The starting design was a 75-residue minibinder that laid two helices across its target, a DUF5067 domain-containing protein from Lachnospiraceae.

Target sequence: MPELESAIARSLNETCEFTKDGQSLYTVTITGVSFTDRRAVVDTEEPEKILLVTYTYQSLTDDPVLVDDMSFRCIINDTEVAPPYYLTDQVMPELSVRDQPVTAELAYNVPANTEKAALYLTNTSNPEGDSFLVTASSIQ

Starting binder sequence: MSEEKKREILKLLKFLSDIIFLSRNPARMIQDIVEESPEGDEAAKERIEWYLESLKRLSKVITATIEKIAEIANR

Structure prediction before any mutation:
Amino acid sequence: MPELESAIARSLNETCEFTKDGQSLYTVTITGVSFTDRRAVVDTEEPEKILLVTYTYQSLTDDPVLVDDMSFRCIINDTEVAPPYYLTDQVMPELSVRDQPVTAELAYNVPANTEKAALYLTNTSNPEGDSFLVTASSIQ
Amino acid sequence: MSEEKKREILKLLKFLSDIIFLSRNPARMIQDIVEESPEGDEAAKERIEWYLESLKRLSKVITATIEKIAEIANR
């Protein structure tokens, strides 16, 4: 992904603040990256491993925000973009009104040999603006 | 209908509702890009393709979930 070079580096539990014209709009914090045995009852393909990502976000303005899977790309082993996988019991994102934190989950179908994962975060309403690359020190 | 079957179907119906809700966002993003993009914008074409691929993926999950519900209901 050529856009990775402009992304701001972040770690787990470090706040990613999205701004526009110097004004803070909302925050996203990735709080966990792990492998899980949770599955969908409805599998269209059989996954090798499932990477589970937990995150929290909140609007900082009077405009509510929804941060869903469109804001994320999962990059494994520095090169491969992992496809999303939808767990039947996944905690889905909900609309965050001003200062109301929302916690949600994402899942990705990853190769069995996955050793590194990073989440590339963007604001889909301002794709030319802030972007972050969030790396986990280890995958639990 | 057994209680286990009811629980299974209700869980899948909630999942189906969530997936349908998620599918609205890629469609709106495509609409916005189409309305705002100048002629010949190659970056816009790539974004539209990405959102279309997301819709295709979600559509497969929706269809498979509907079929699973029907299968359980007919047991």

On the binder's first helix, F15 and I19 lay against target Y86, D18 and L22 against target M92, and N25 formed a hydrogen bond with target D68. Binder P26, together with Y51 and S54 of the second helix, surrounded target M70. The second helix also reached target R73 through W50, P84 through R57 and Y86 through L58.

All structures and binding effects here were computed, not measured, so however plausible, they remain predictions. Each variant was built from the baseline, the best design up to that point, and compared with it. Substitutions always refer to the binder.

## Variant 1: I19M

I19, on the first helix, rested against the ring of target Y86. With methionine in its place, the design was predicted to bind more tightly, and I19M entered the baseline.

M19 kept the same partner, while binder F21 gained target M92 and P93, binder N25 settled against target D68, and binder K68 lost target V41. An unbranched, flexible side chain may have fitted around the tyrosine more easily, letting the helix seat better.

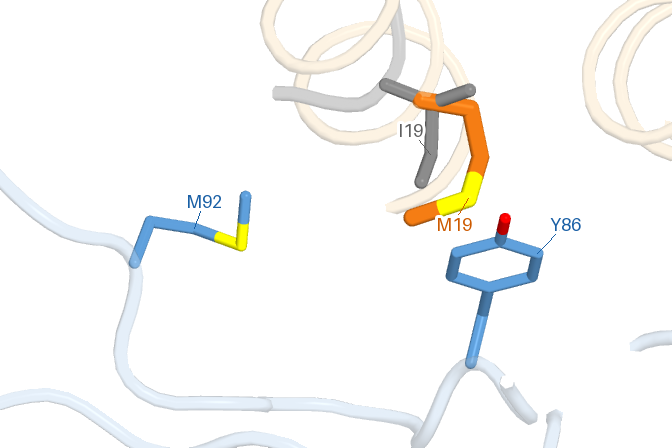
I19M beside target Y86 and M92, with the old side chain in gray, the new one in orange and target residues in blue. Each close-up shows one of several predicted models, with close polar atoms joined by dashes; the description keeps to bonds found in a majority of the models.

## Variant 2: F15M, M29D, R57L

On the first helix, F15 lay among target V41, Y86 and L87, and M29 met target T124. On the second, R57 spanned target P84 and Y86. Replacing all three gave a far poorer predicted binder.

M15 and D29 only grazed the target. L57 retained the arginine's partners, though binder V61 lost target Y86. Removing an aromatic ring and putting a charge in place of a hydrophobic side chain could both have been costly, but their effects could not be separated.

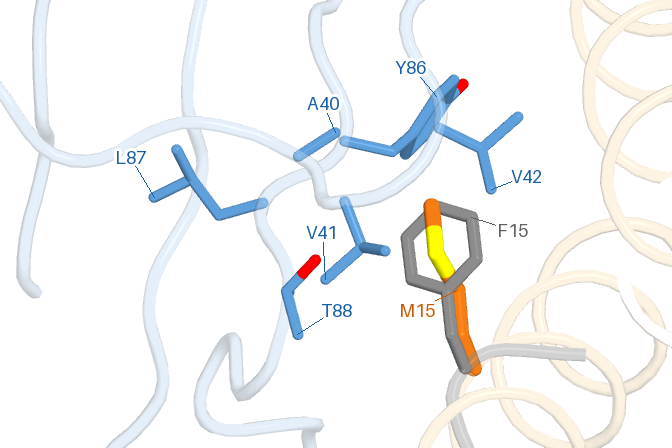
F15M with target A40, V41, V42, Y86, L87 and T88.

## Variant 3: F15R, R57S, K60R

Here F15 and R57 were changed again, along with K60, a second-helix residue that just brushed target T44. The variant ranked far worse.

It could not be placed reliably on the target, so its contacts offered no explanation. A charged arginine would plausibly be unwelcome in the largely nonpolar site of F15, though the other substitutions may have contributed.

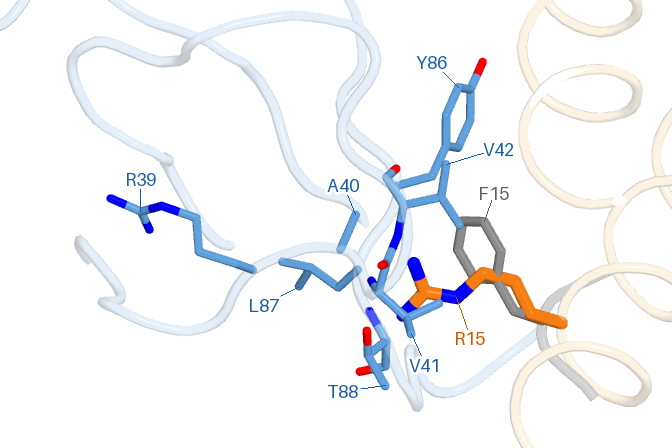
F15R near target V41, Y86, L87 and T88, with the variant overlaid on the baseline's pose.

## Variant 4: R57N

This time R57, which lay across target P84 and Y86, was replaced alone. Asparagine was predicted to impair binding.

N57 made no lasting contact, and binder V61 again lost target Y86. The short amide probably lacked the reach to cover the proline and tyrosine rings, and it also gave up the positive charge.

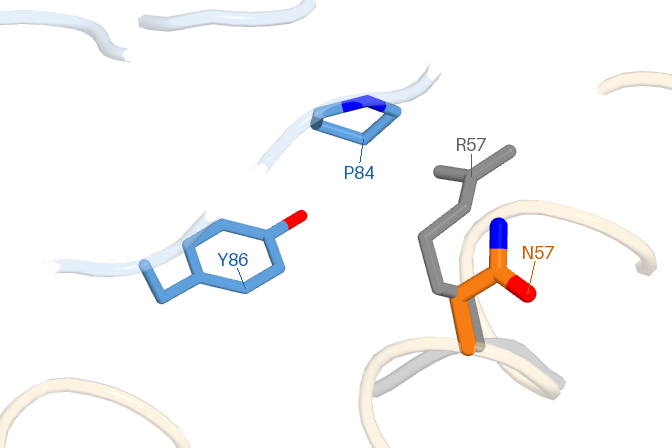
R57N with target P84 and Y86.

## Variant 5: P26Y

P26, on the first helix, sat against target M70. The tyrosine variant was predicted to bind more weakly.

Y26 kept that contact and added a hydrogen bond to target D69. However, binder F21 lost target M92 and P93, and binder N25 fitted less closely against target D68. The large ring may have shifted the helix, showing how a new hydrogen bond can come at a neighbor's expense.

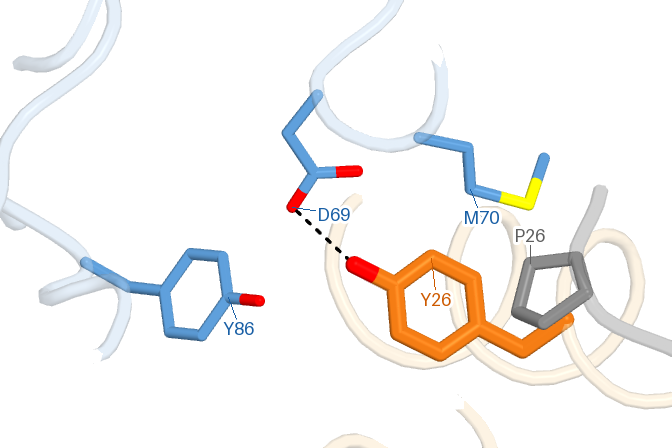
P26Y with target D69, M70 and Y86.

## Variant 6: D18N, R47Y, L58Q

D18 of the first helix touched target M92, while R47 and L58 of the second touched target P127 and Y86, respectively. Together, the substitutions ranked worse.

N18 stayed on target M92, Q58 hydrogen-bonded to target Y86, and Y47 left target P127 for a glancing contact with R73. Binder W50 and A64 gained target V81 and V42, but binder F21 and N25 loosened as in variant 5. The gains apparently did not offset the losses, and no single substitution could be blamed.

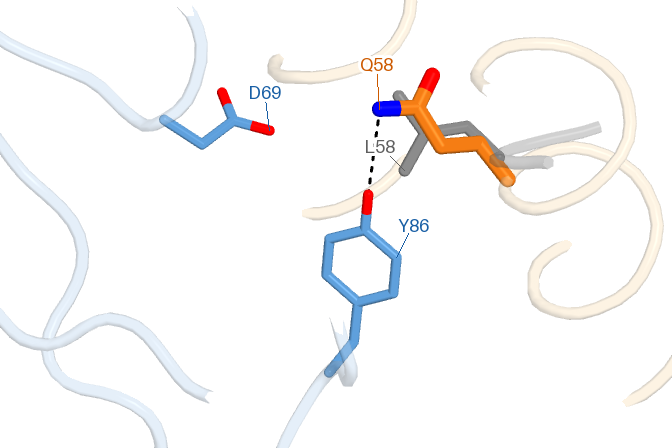
L58Q with target D69 and Y86.

## Variant 7: D18R, T65R, K68I

Besides reversing the charge of D18 next to target M92, this variant replaced T65 and K68, both against target V42 near the end of the second helix. Predicted binding was far weaker.

No dependable arrangement of the complex emerged. The added arginines may have crowded nonpolar surfaces, but the cause remained uncertain.

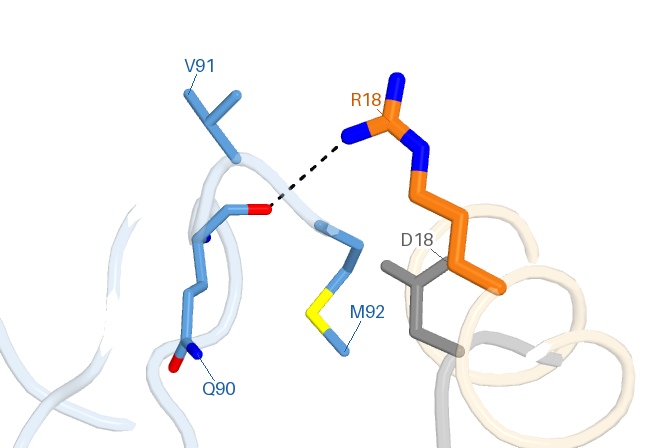
D18R with target Q90, V91 and M92.

## Variant 8: R57K

Lysine preserved the charge of R57, the residue bridging target P84 and Y86. Even so, this was a poorer predicted binder.

K57 reached only target P84. Binder S54 also lost target M70, and binder F21 lost target M92 and P93. Taken with R57N, this suggested that charge alone was insufficient, and that arginine's length and flat guanidinium group suited the site.

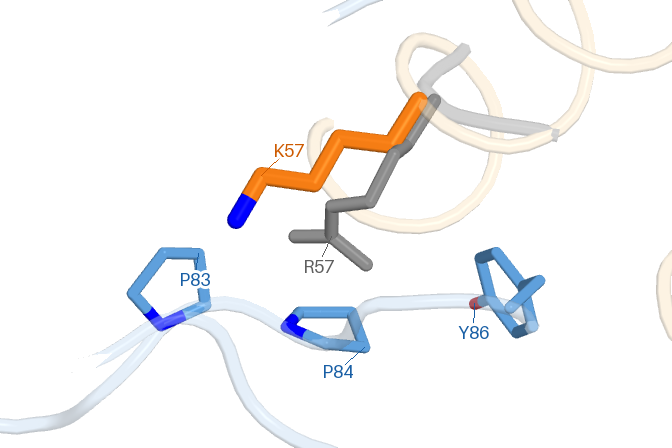
R57K with target P83, P84 and Y86.

## Variant 9: P26I, W50Y, R57S

P26 touched target M70, W50 lay along target R73, and R57 covered target P84 and Y86. The combined change was predicted to impair binding severely.

I26 and Y50 kept their partners, whereas S57 fell out of contact. Along the first helix, binder F21 and L22 lost target M92 as binder M19 picked it up. Losing the arginine was a likely contributor, given the single substitutions there, but need not explain the whole drop.

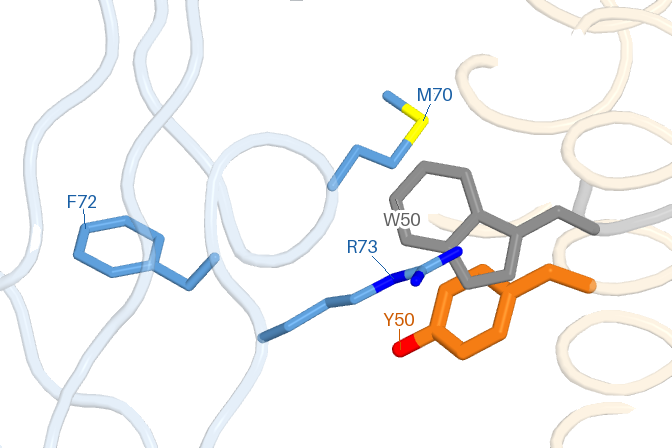
W50Y with target M70, F72 and R73.

## Variant 10: M29L

M29, on the first helix, contacted target T124. Leucine made the design a far better predicted binder, and M29L joined I19M in the baseline.

L29 held on to target T124 and also engaged target M70, with no contacts lost elsewhere. Its branched, hydrophobic side chain probably filled the space between them and helped enclose the target's methionine. The faint contact made by aspartate in variant 2 was consistent with that reading.

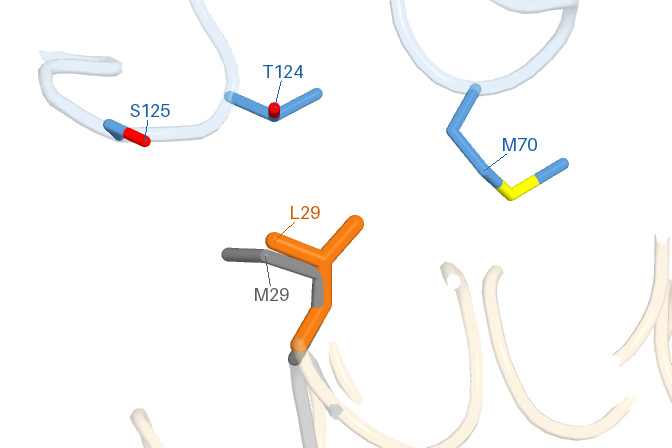
M29L with target M70, T124 and S125.

## Variant 11: K11R

K11, early in the first helix, only skimmed target V41 and T88 in the baseline. Arginine left predicted binding essentially unchanged and was not kept.

R11 made firmer contact with target V41, but that contact, at the rim of the interface, seemed to be worth little.

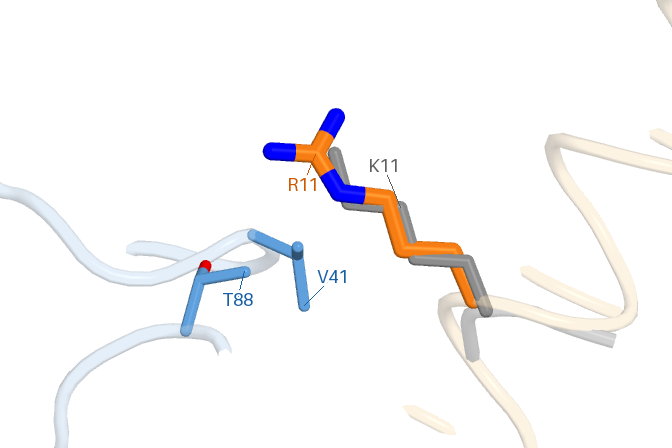
K11R with target V41 and T88.

## Variant 12: K60L

K60 had only a marginal contact with target T44. With leucine there, the variant ranked about the same, so the baseline stood.

L60 was just as loosely engaged. A hydrophobic side chain presumably had little to offer with so little target surface within reach.

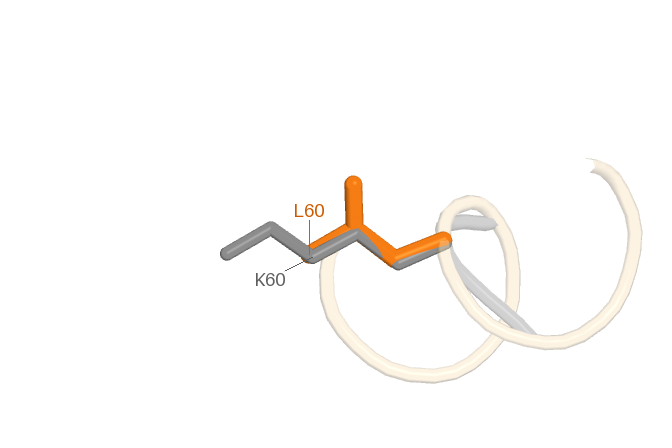
K60L, with no target residue near enough to be drawn.

## Variant 13: S54M

S54, on the second helix, bordered target M70. Methionine was predicted to bind about as tightly and was not carried forward.

M54 touched both target M70 and P84, but binder R57 lost target Y86. The gain and the loss may have cancelled out.

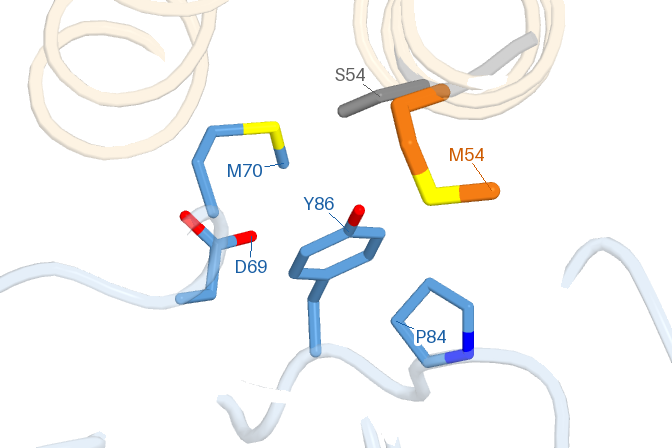
S54M with target D69, M70, P84 and Y86.

## Variant 14: K11A, D18G, P26A

Three first-helix side chains were trimmed: K11 near target V41 and T88, D18 on target M92, and P26 on target M70. The result ranked worse.

A26 still met target M70, but A11 lost touch and G18 hardly reached target M92. Binder F15 gained target T88, while binder F21, N25 and V61 each gave up a contact. Reduced surface coverage and glycine's tendency to destabilize helices were both possible causes.

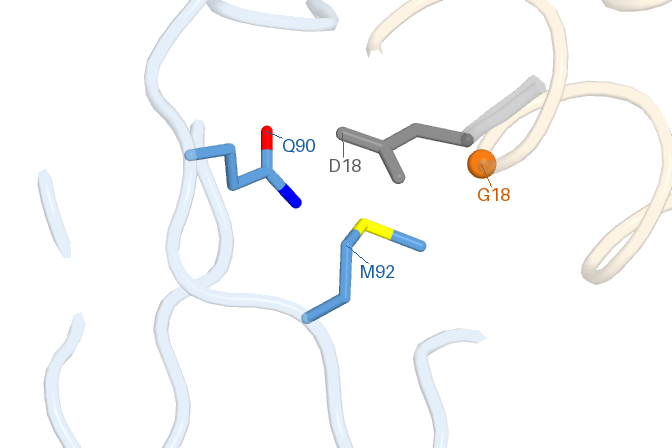
D18G with target Q90 and M92.

## Variant 15: K11D, L22F, R47A

K11 lay at the rim, and L22 sat between target Y86 and M92. R47 rested on target P127 and, in this baseline, hydrogen-bonded to the backbone of target T124. This variant was predicted to bind far more weakly.

D11 and A47 had no persistent partners. F22 touched target M92 and P93 but not Y86, and binder F21 lost target L66 and P93. Despite some gains elsewhere, the bulkier ring may have displaced its neighbor just as the arginine's anchoring was removed.

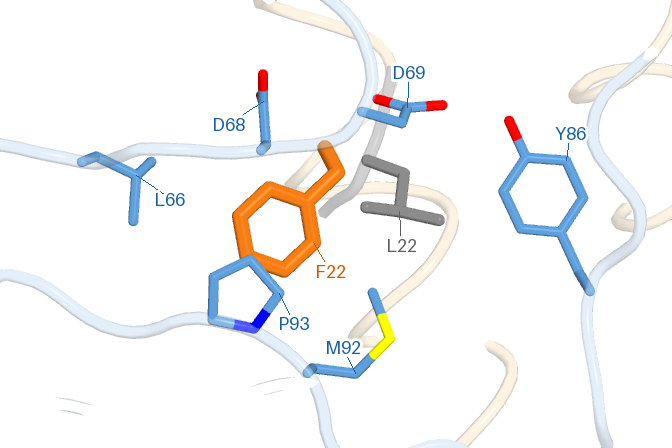
L22F with target L66, D68, D69, Y86, M92 and P93.

## Variant 16: I33T, W50F, L58K

I33, on the first helix, had no regular contact with the target. On the second, W50 lay along target R73 and L58 against target Y86. The combination was predicted to improve binding, and all three substitutions were kept.

T33 remained off the interface. F50 retained target R73 and added M70, while K58 stayed against target Y86 and formed a salt bridge with D69. Some contacts shifted elsewhere, and binder R47 lost its backbone hydrogen bond. Lysine can lay its carbon chain along a ring while its tip meets a carboxylate, and phenylalanine suits a neighboring methionine. Either could have helped, but neither was tested alone.

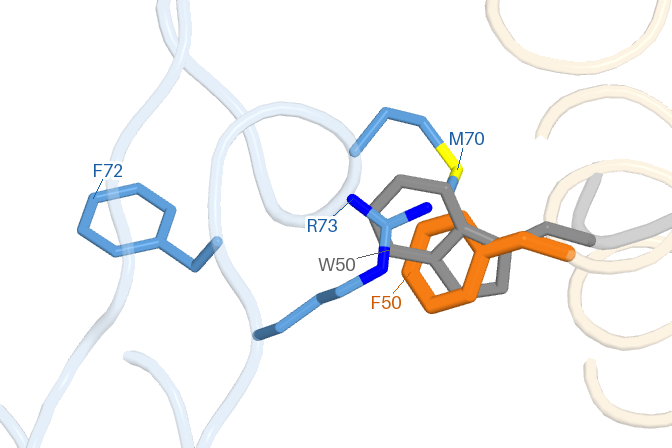
W50F with target M70, F72 and R73.

## The resulting design

Variant 16 was the best design overall, carrying I19M, M29L, I33T, W50F and L58K. It ranked far better than the start, and its interface was predicted with confidence.

Final binder sequence: MSEEKKREILKLLKFLSDMIFLSRNPARLIQDTVEESPEGDEAAKERIEFYLESLKRKSKVITATIEKIAEIANR

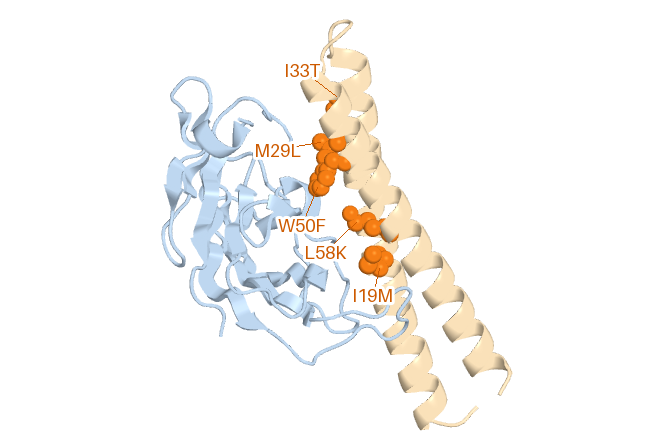
The final complex, with the target in pale blue, the binder in pale orange and side chains that differ from the start as orange spheres.

The predictions favored a binder that enclosed target M70 and covered target Y86. Around M70, the clearest preference was leucine at binder position 29, accompanied by the compact P26, the aromatic F50 and Y51, and S54. Over Y86, they favored methionine at 19 and arginine at 57, and the best design retained the ring of F15. Binder D18 and L22 covered target M92, and N25 hydrogen-bonded to target D68.

Long, positive side chains appeared to suit the nearby acidic residues: in the final model, binder R57 paired with target E45 and K58 with target D69, although the support for K58 and F50 came only from a combined change. The predictions argued against shortening R57, even to lysine, and against tyrosine at 26. More tentatively, they disfavored replacing F15, enlarging L22 or putting a charge at 29. Changes at rim positions 11 and 60, and extra bulk at 54, brought no predicted gain.